# Designing a nanobody against a Streptomycetaceae FxLYD domain-containing protein

Target sequence: MTAGAADSGGRIPVDVTATNHGSDTADFTVAVDFQDASGNLLDATVASVDQVGAGQSKTVTVHSNRSLSGTVSVQVASALRH

Starting nanobody (VHH): EVQLVESGGGLVQAGGSLRLSCAASGFTSSILAWTWYRQAPGKEREWVAAIASSGSRGYADSVKGRFTISRDNSKNTVYLQMNSLKPEDTAVYYCNVQVITDKGTTENYWGQGTQVTVSS

A model of the two together, with the target as the first chain:
């Protein structure tokens, strides 16, 4: 999972990749936390990665819900396969 | 229907403390994050503090060390403990809740706001 440079609105894009290790096509819901260098929470969002075939990976891009400045790191807060 | 009720605002002397509450009702979905914003007259709305479902917490630089966000999941309530209040903290404080929908997207809900006034 990789944070990109801020867009023209100051929002941080994140590419979220889900890999399906199961035997059936699945949808994934991934909660993402945005943090500064000190671990201070700046924002949270969710990425939906749908229709991922068995053994495959799929990537979607989501943005922070507000403008963020400075160094921003991202972490997966939770992931739900369904 | 989802409703948010803020409470705990009021008038306080500089250096004093207040505790804001935001109680949520009507949810059928998972909460992603709780956020406090504030807006003083003639100013843009300012992000103040947030707590994510992960337990991670964050604060604006202007309030770090003075404000503490916490939550009580059994009551679907989040709190903002405000200590060492300054006149510059005077604003209407808004609670925002981000929920995760059935489709894996987010929806935002806002309270009506509670006034905090800090006198010098």
């Amino acid at each position: 999972m990789t944070a990109g440079a801020a867009d023209s609105g100051g929002r941080i894009p994140v590419d979220v990749t889900a890999t399906n290790h199961g035997s059936d096509t699945a949808d994934f819901t991934v909660a993402v936390d945005f943090q500064d260098a000190s671990g201070n929470l700046l924002d949270a969002t969710v990425a939906s990665v749908d229709q991922v075939g068995a053994g495959q990976s799929k990537t979607v891009t989501v943005h922070s819900n507000r403008s963020l400045s400075g160094t921003v790191s991202v972490q997966v807060a939770s992931a739900l396969r369904h | 229907e989802v409703q948010l009720v803020e409470s705990g605002g009021g008038l306080v002397q500089a250096g004093g403390s207040l505790r804001l509450s935001c109680a949520a009702s009507g949810f059928t979905s998972s909460i992603l994050a709780w956020t406090w914003y504030r807006q003083a007259p003639g100013k843009e709305r300012e992000w103040v503090a947030a707590i994510a479902s992960s337990g991670s917490r964050g604060y604006a630089d202007s309030v770090k060390g003075r404000f503490t966000i916490s939550r009580d999941n059994s009551k679907n309530t989040v709190y903002l403990q405000m200590n060492s209040l300054k006149p510059e903290d005077t604003a209407v404080y808004y609670c925002n809740v981000q929920v995760i929908t059935d489709k894996g997207t987010t929806e935002n809900y806002w309270g009506q706001g509670t006034q905090v006034t800090v006198s010098s």

The target is an FxLYD domain-containing protein from Streptomycetaceae, possibly a single domain of it. The site centers on a strand running from L42 through D43, A44, T45 and V46 to S48, preceded by the loop residues G39, N40 and L41. Around these lie A31, D33, Q35 and A77 in strands, and N65 and R66 in another loop.

At the start, the nanobody's CDR2 lies against target N40 and L41, CDR1 covers A44 and T45, and CDR3 reaches V46 and S48. Framework residue W47 rests on target L42 and R66. Residues are numbered sequentially along each chain, not by an antibody scheme.

All structures and effects below come from a structural model, so they are plausible predictions that no measurement has checked. Each mutant carries one change to the nanobody and is compared with the parent, the best design up to that point.

## 1. A50F

A50 in CDR2 only grazes target L41, and the change gives it a large aromatic ring. The predicted effect is strongly negative. The model cannot place this mutant on the target with confidence. A light contact need not mean spare room, and the ring probably does not fit beside L41.

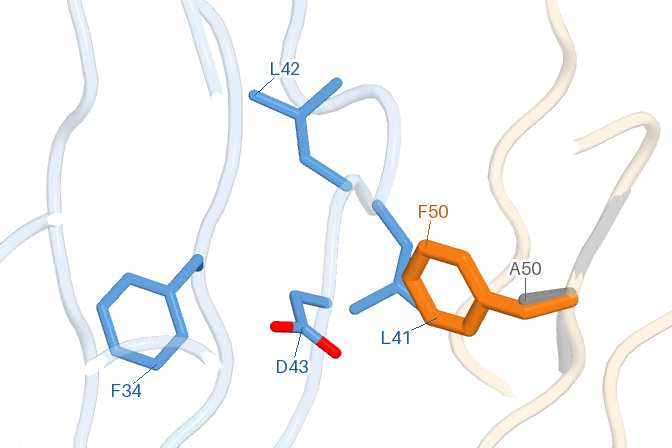
A50F drawn on the parent's pose, with the old side chain gray, the new one orange and target F34, L41, L42 and D43 blue. Dashes in these pictures mark polar contacts in a single prediction; the text follows the consensus of the predictions, so the two can differ.

## 2. G58Y

G58, also in CDR2, brushes target N40 and L41. With tyrosine here, the mutant ranks far worse, and no reliable pose emerges. The neighbors on both sides, R57 and Y59, make backbone hydrogen bonds to the target, so a side chain may push the chains apart where they need to be close.

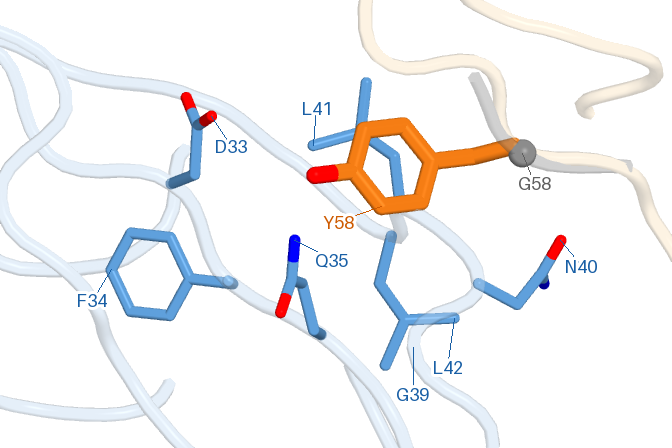
G58Y on the parent's pose, near target residues including G39, N40 and L41.

## 3. A33L

A33 in CDR1 makes marginal contact with target A44. Lengthening it to leucine is predicted to improve binding. L33 packs against A44, probably covering nonpolar surface that alanine is too short to reach. A33L is carried forward.

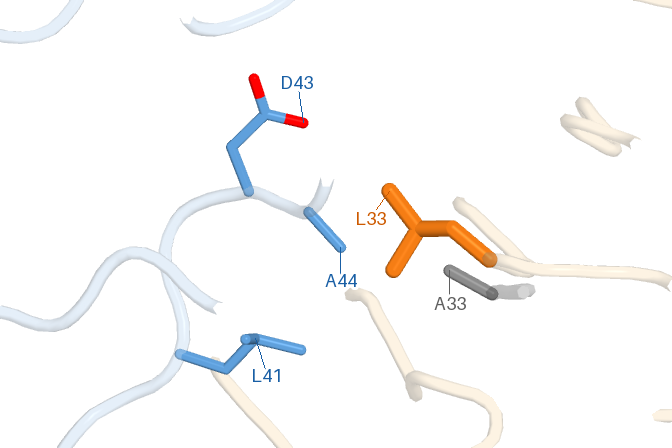
A33L with target L41, D43 and A44.

## 4. G104A

G104 in CDR3 makes a backbone hydrogen bond to target S48. Changing it to alanine leaves the ranking about the same. A104 packs on target T29 and S48 in place of that bond, which may be an even trade. The parent keeps glycine.

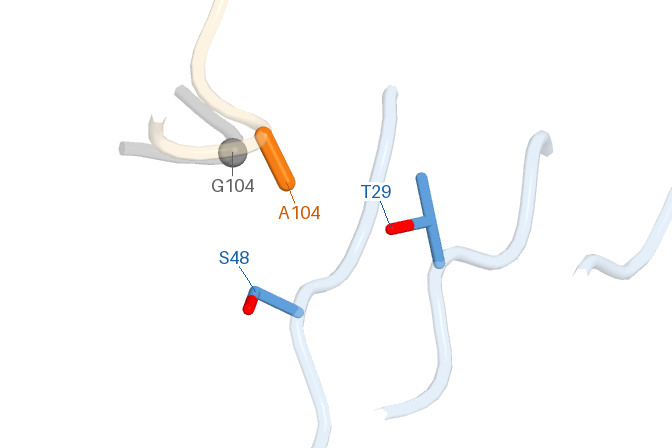
G104A with target T29 and S48.

## 5. G58E

This change puts a flexible, acidic side chain at G58, which lightly touches target N40 and L41. The calculation strongly disfavors it, and the binding pose is again uncertain. Since tyrosine and glutamate fare alike despite their different chemistry, the likely problem is lack of room, or a backbone shape that needs glycine.

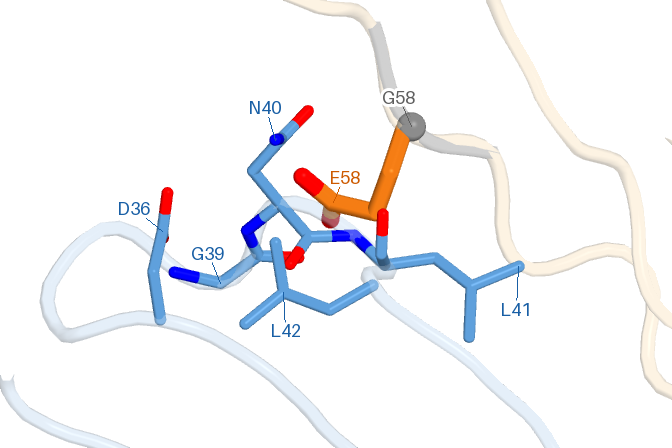
G58E on the parent's pose, near target D36, G39, N40, L41 and L42.

## 6. G104S

Serine replaces G104, whose backbone bonds to target S48. The predicted effect is neutral, and the change is not kept. S104 rests against S48 without the backbone bond. The position seems to tolerate a small side chain, polar or not, without profiting from it.

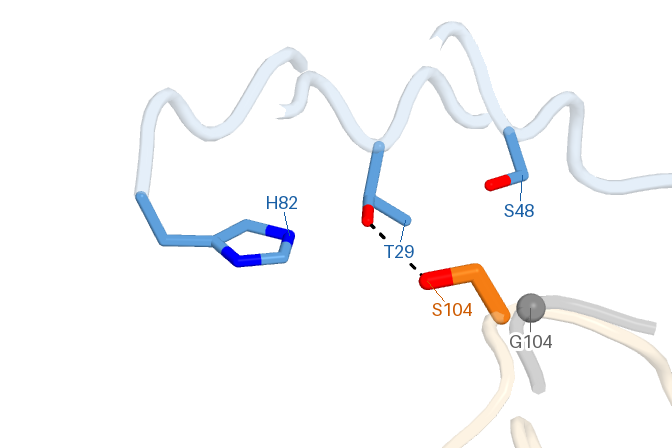
G104S with target T29, S48 and H82.

## 7. Q98D

Q98 in CDR3 starts out bonded to the backbone of target A44, but in the current parent it packs on target N65 and hydrogen-bonds to it. The change makes it a shorter, negatively charged aspartate. This mutant ranks better and becomes the parent.

D98 forms a salt bridge with target R66. Nanobody Y37 and N96 also gain hydrogen bonds to R66, and T106 gains one to target N65, while W47 loses its packing on target L42 and R66. The acid appears to draw the arginine into a polar network. That presumably outweighs both the lost packing and the closeness of D98 to the like charge of target D43.

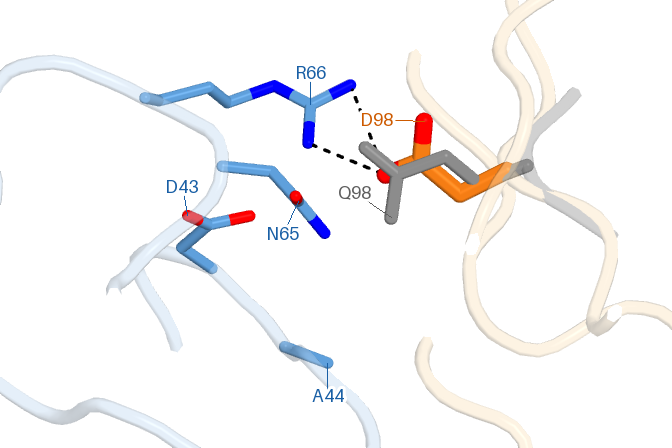
Q98D with target D43, A44, N65 and R66.

## 8. I51Q

I51 in CDR2 has only a glancing contact with target L41. A polar glutamine here is expected to make little difference, so isoleucine stays. Q51 touches L41 just as lightly, suggesting that this side chain contributes little to the interface.

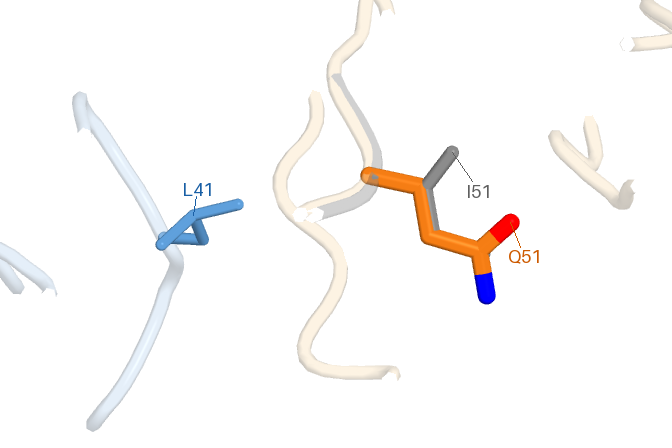
I51Q with target L41.

## 9. R57T

R57 in CDR2 pairs with target L41 through a backbone-to-backbone hydrogen bond. Replacing it with the short, branched threonine is expected to hurt.

T57 keeps the backbone bond, but nanobody Y37, N96 and D98 all lose their links to target R66, and W47 returns to target L42 and R66. Losing that network probably explains the drop, although the contacts do not show how position 57 influences it.

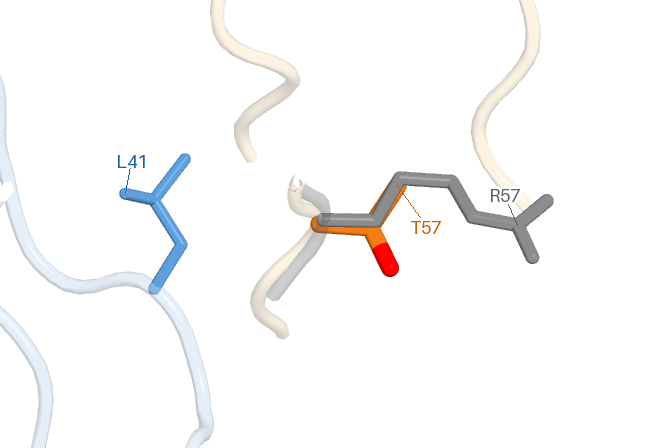
R57T with target L41.

## 10. T28I

T28 in CDR1 has no lasting contact with the target. Changing it to the more hydrophobic isoleucine is favored by the calculation, and T28I joins A33L and Q98D in the parent. I28 makes no steady contact either, so the interface does not explain the gain. An effect on the shape of CDR1 is one possibility.

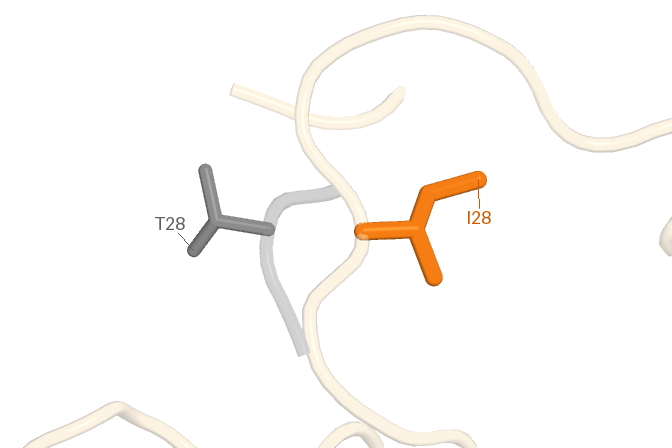
T28I, with no target residue close enough to draw.

## 11. I51Q

The isoleucine-to-glutamine change at 51, which skims target L41, is now made in the parent containing I28. Its predicted effect is again negligible. The contact with L41 stays faint, and the parent retains I51.

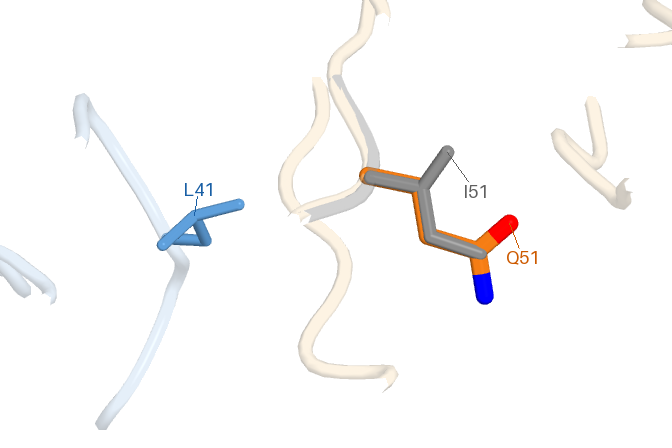
I51Q with target L41.

## 12. K103G

K103 in CDR3 makes a backbone hydrogen bond to target S48 in the starting design, but only grazes it in this parent. With the side chain removed, the mutant ranks about level and is not adopted. G103 grazes S48 too, so the lysine's length and charge appear to add little.

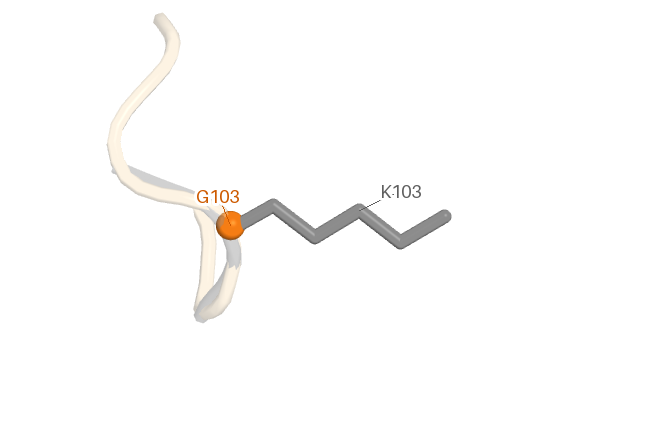
K103G, with no target residue close enough to draw.

## 13. D102G

D102, next along CDR3, has no steady partner on the target. Glycine in its place is predicted to leave binding about unchanged, and D102 stays. G102 also makes no steady contact, though nanobody K103 regains its backbone bond to target S48. That bond alone seems to be worth little.

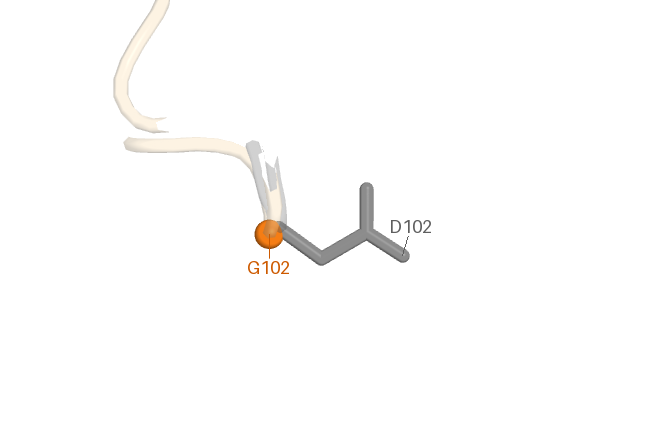
D102G, with no target residue close enough to draw.

## 14. R57Q

Glutamine, fairly long but uncharged, replaces R57, whose backbone bonds to that of target L41. The change is predicted to impair binding severely.

The pose shifts and Q57 is left just brushing L41. Nanobody Y37 and N96 lose their hydrogen bonds to target R66, W47 packs on R66 instead, and D98 moves away from target D43. Both replacements of R57 disturb the R66 network, which suggests that arginine helps hold the overall pose. The added loss of the backbone bond may be why glutamine costs more.

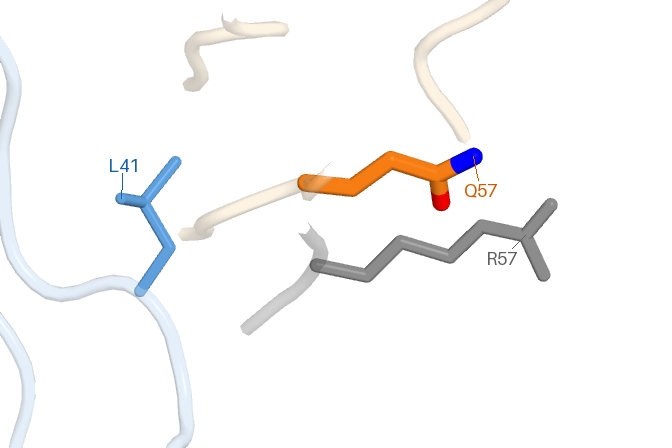
R57Q with target L41.

## 15. D98Q

D98 forms a salt bridge with target R66 and lies near target D43. This change restores the original glutamine, and the mutant ranks worse.

Q98 makes only faint contact with target D43, A44 and N65. Nanobody Y37 and N96 let go of R66, and W47 settles back on target L42 and R66. The reversal supports the idea that the negative charge organizes this network and is worth the repulsion from D43.

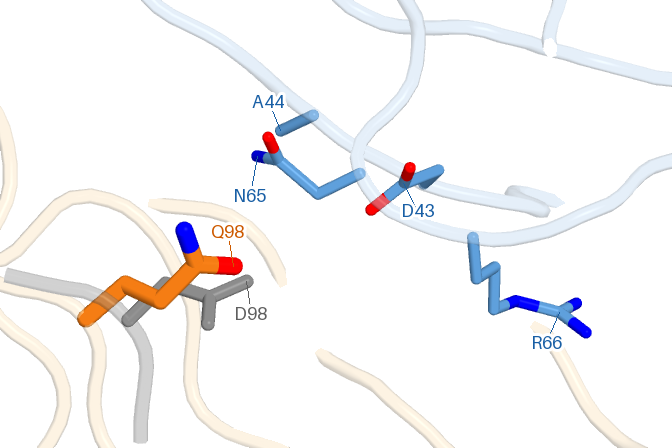
D98Q with target D43, A44, N65 and R66.

## 16. L32H

L32 in CDR1 packs on target A44 and T45. Histidine here is expected to hurt a great deal.

H32 still touches both and also reaches target V46, while nanobody L33 loses the packing it has on target D43 in the parent. A flat, polar ring probably suits this largely nonpolar patch less well than leucine and may displace its neighbor. Touching more of the target is not in itself a gain.

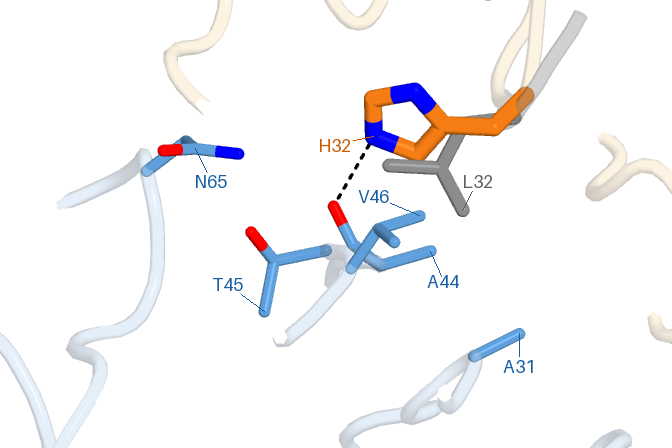
L32H with target A31, A44, T45, V46 and N65.

## 17. T105Y

T105 in CDR3 is in slight contact with target V46. The calculation is indifferent to tyrosine here, and the change is not kept. Y105 engages V46 no more than threonine does, so the ring probably points away from the target.

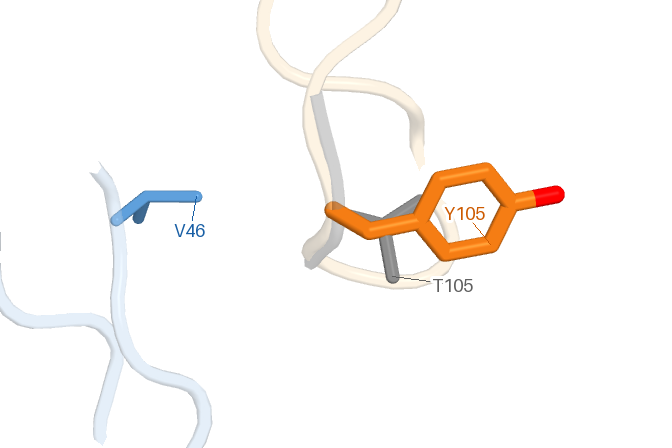
T105Y with target V46.

## 18. S54K

S54 in CDR2 hydrogen-bonds to target D33, and the change puts a long, positively charged lysine in its place. The predicted effect is large and negative.

K54 packs on target A77 and makes no salt bridge with D33. The pose shifts, with nanobody L32 sliding from target A44 and T45 to V46, L33 leaving target D43, and W47 returning to target L42 and R66. Lysine is probably too long for a spot where serine already reaches the acid.

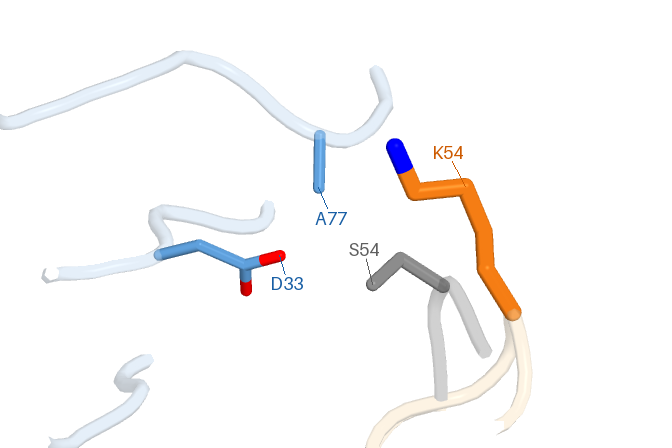
S54K with target D33 and A77.

## What the target wants from a binder

The best design carries T28I, A33L and Q98D. It ranks far better than the starting nanobody, and the model is confident in its interface.

Final sequence: EVQLVESGGGLVQAGGSLRLSCAASGFISSILLWTWYRQAPGKEREWVAAIASSGSRGYADSVKGRFTISRDNSKNTVYLQMNSLKPEDTAVYYCNVDVITDKGTTENYWGQGTQVTVSS

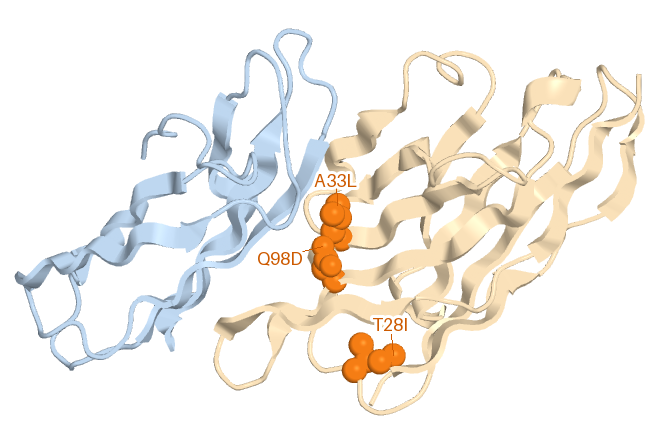
The whole final complex, with the target pale blue, the nanobody pale orange and the side chains that differ from the start as orange spheres.

The predictions favor aliphatic side chains over the target's central strand. Nanobody L32 covers target A44 and T45, L33 covers D43 and A44, and I100 packs on V46 alongside T106. Isoleucine is also favored at nanobody position 28, for reasons the contacts leave open.

At target R66, the predictions favor an acid with polar support. Nanobody D98 supplies the salt bridge, Y37 and N96 add hydrogen bonds, and T106 bonds to the adjacent target N65. Mutants that trade this arrangement for packing by W47 rank worse.

Around target N40 and L41, the calculation prefers a close fit to CDR2. Nanobody A52 and S56 pack on L41, while R57 and Y59 make backbone bonds to L41 and N40, respectively. It favors keeping a small residue at 50, glycine at 58, arginine at 57 and the short S54 against target D33.

The changes to avoid, by these predictions, are bulk at 50 or 58, lysine at 54, histidine at 32, and loss of R57 or of the acid at 98. Nanobody positions 51 and 102 to 105 tolerate the changes tried, with no predicted gain.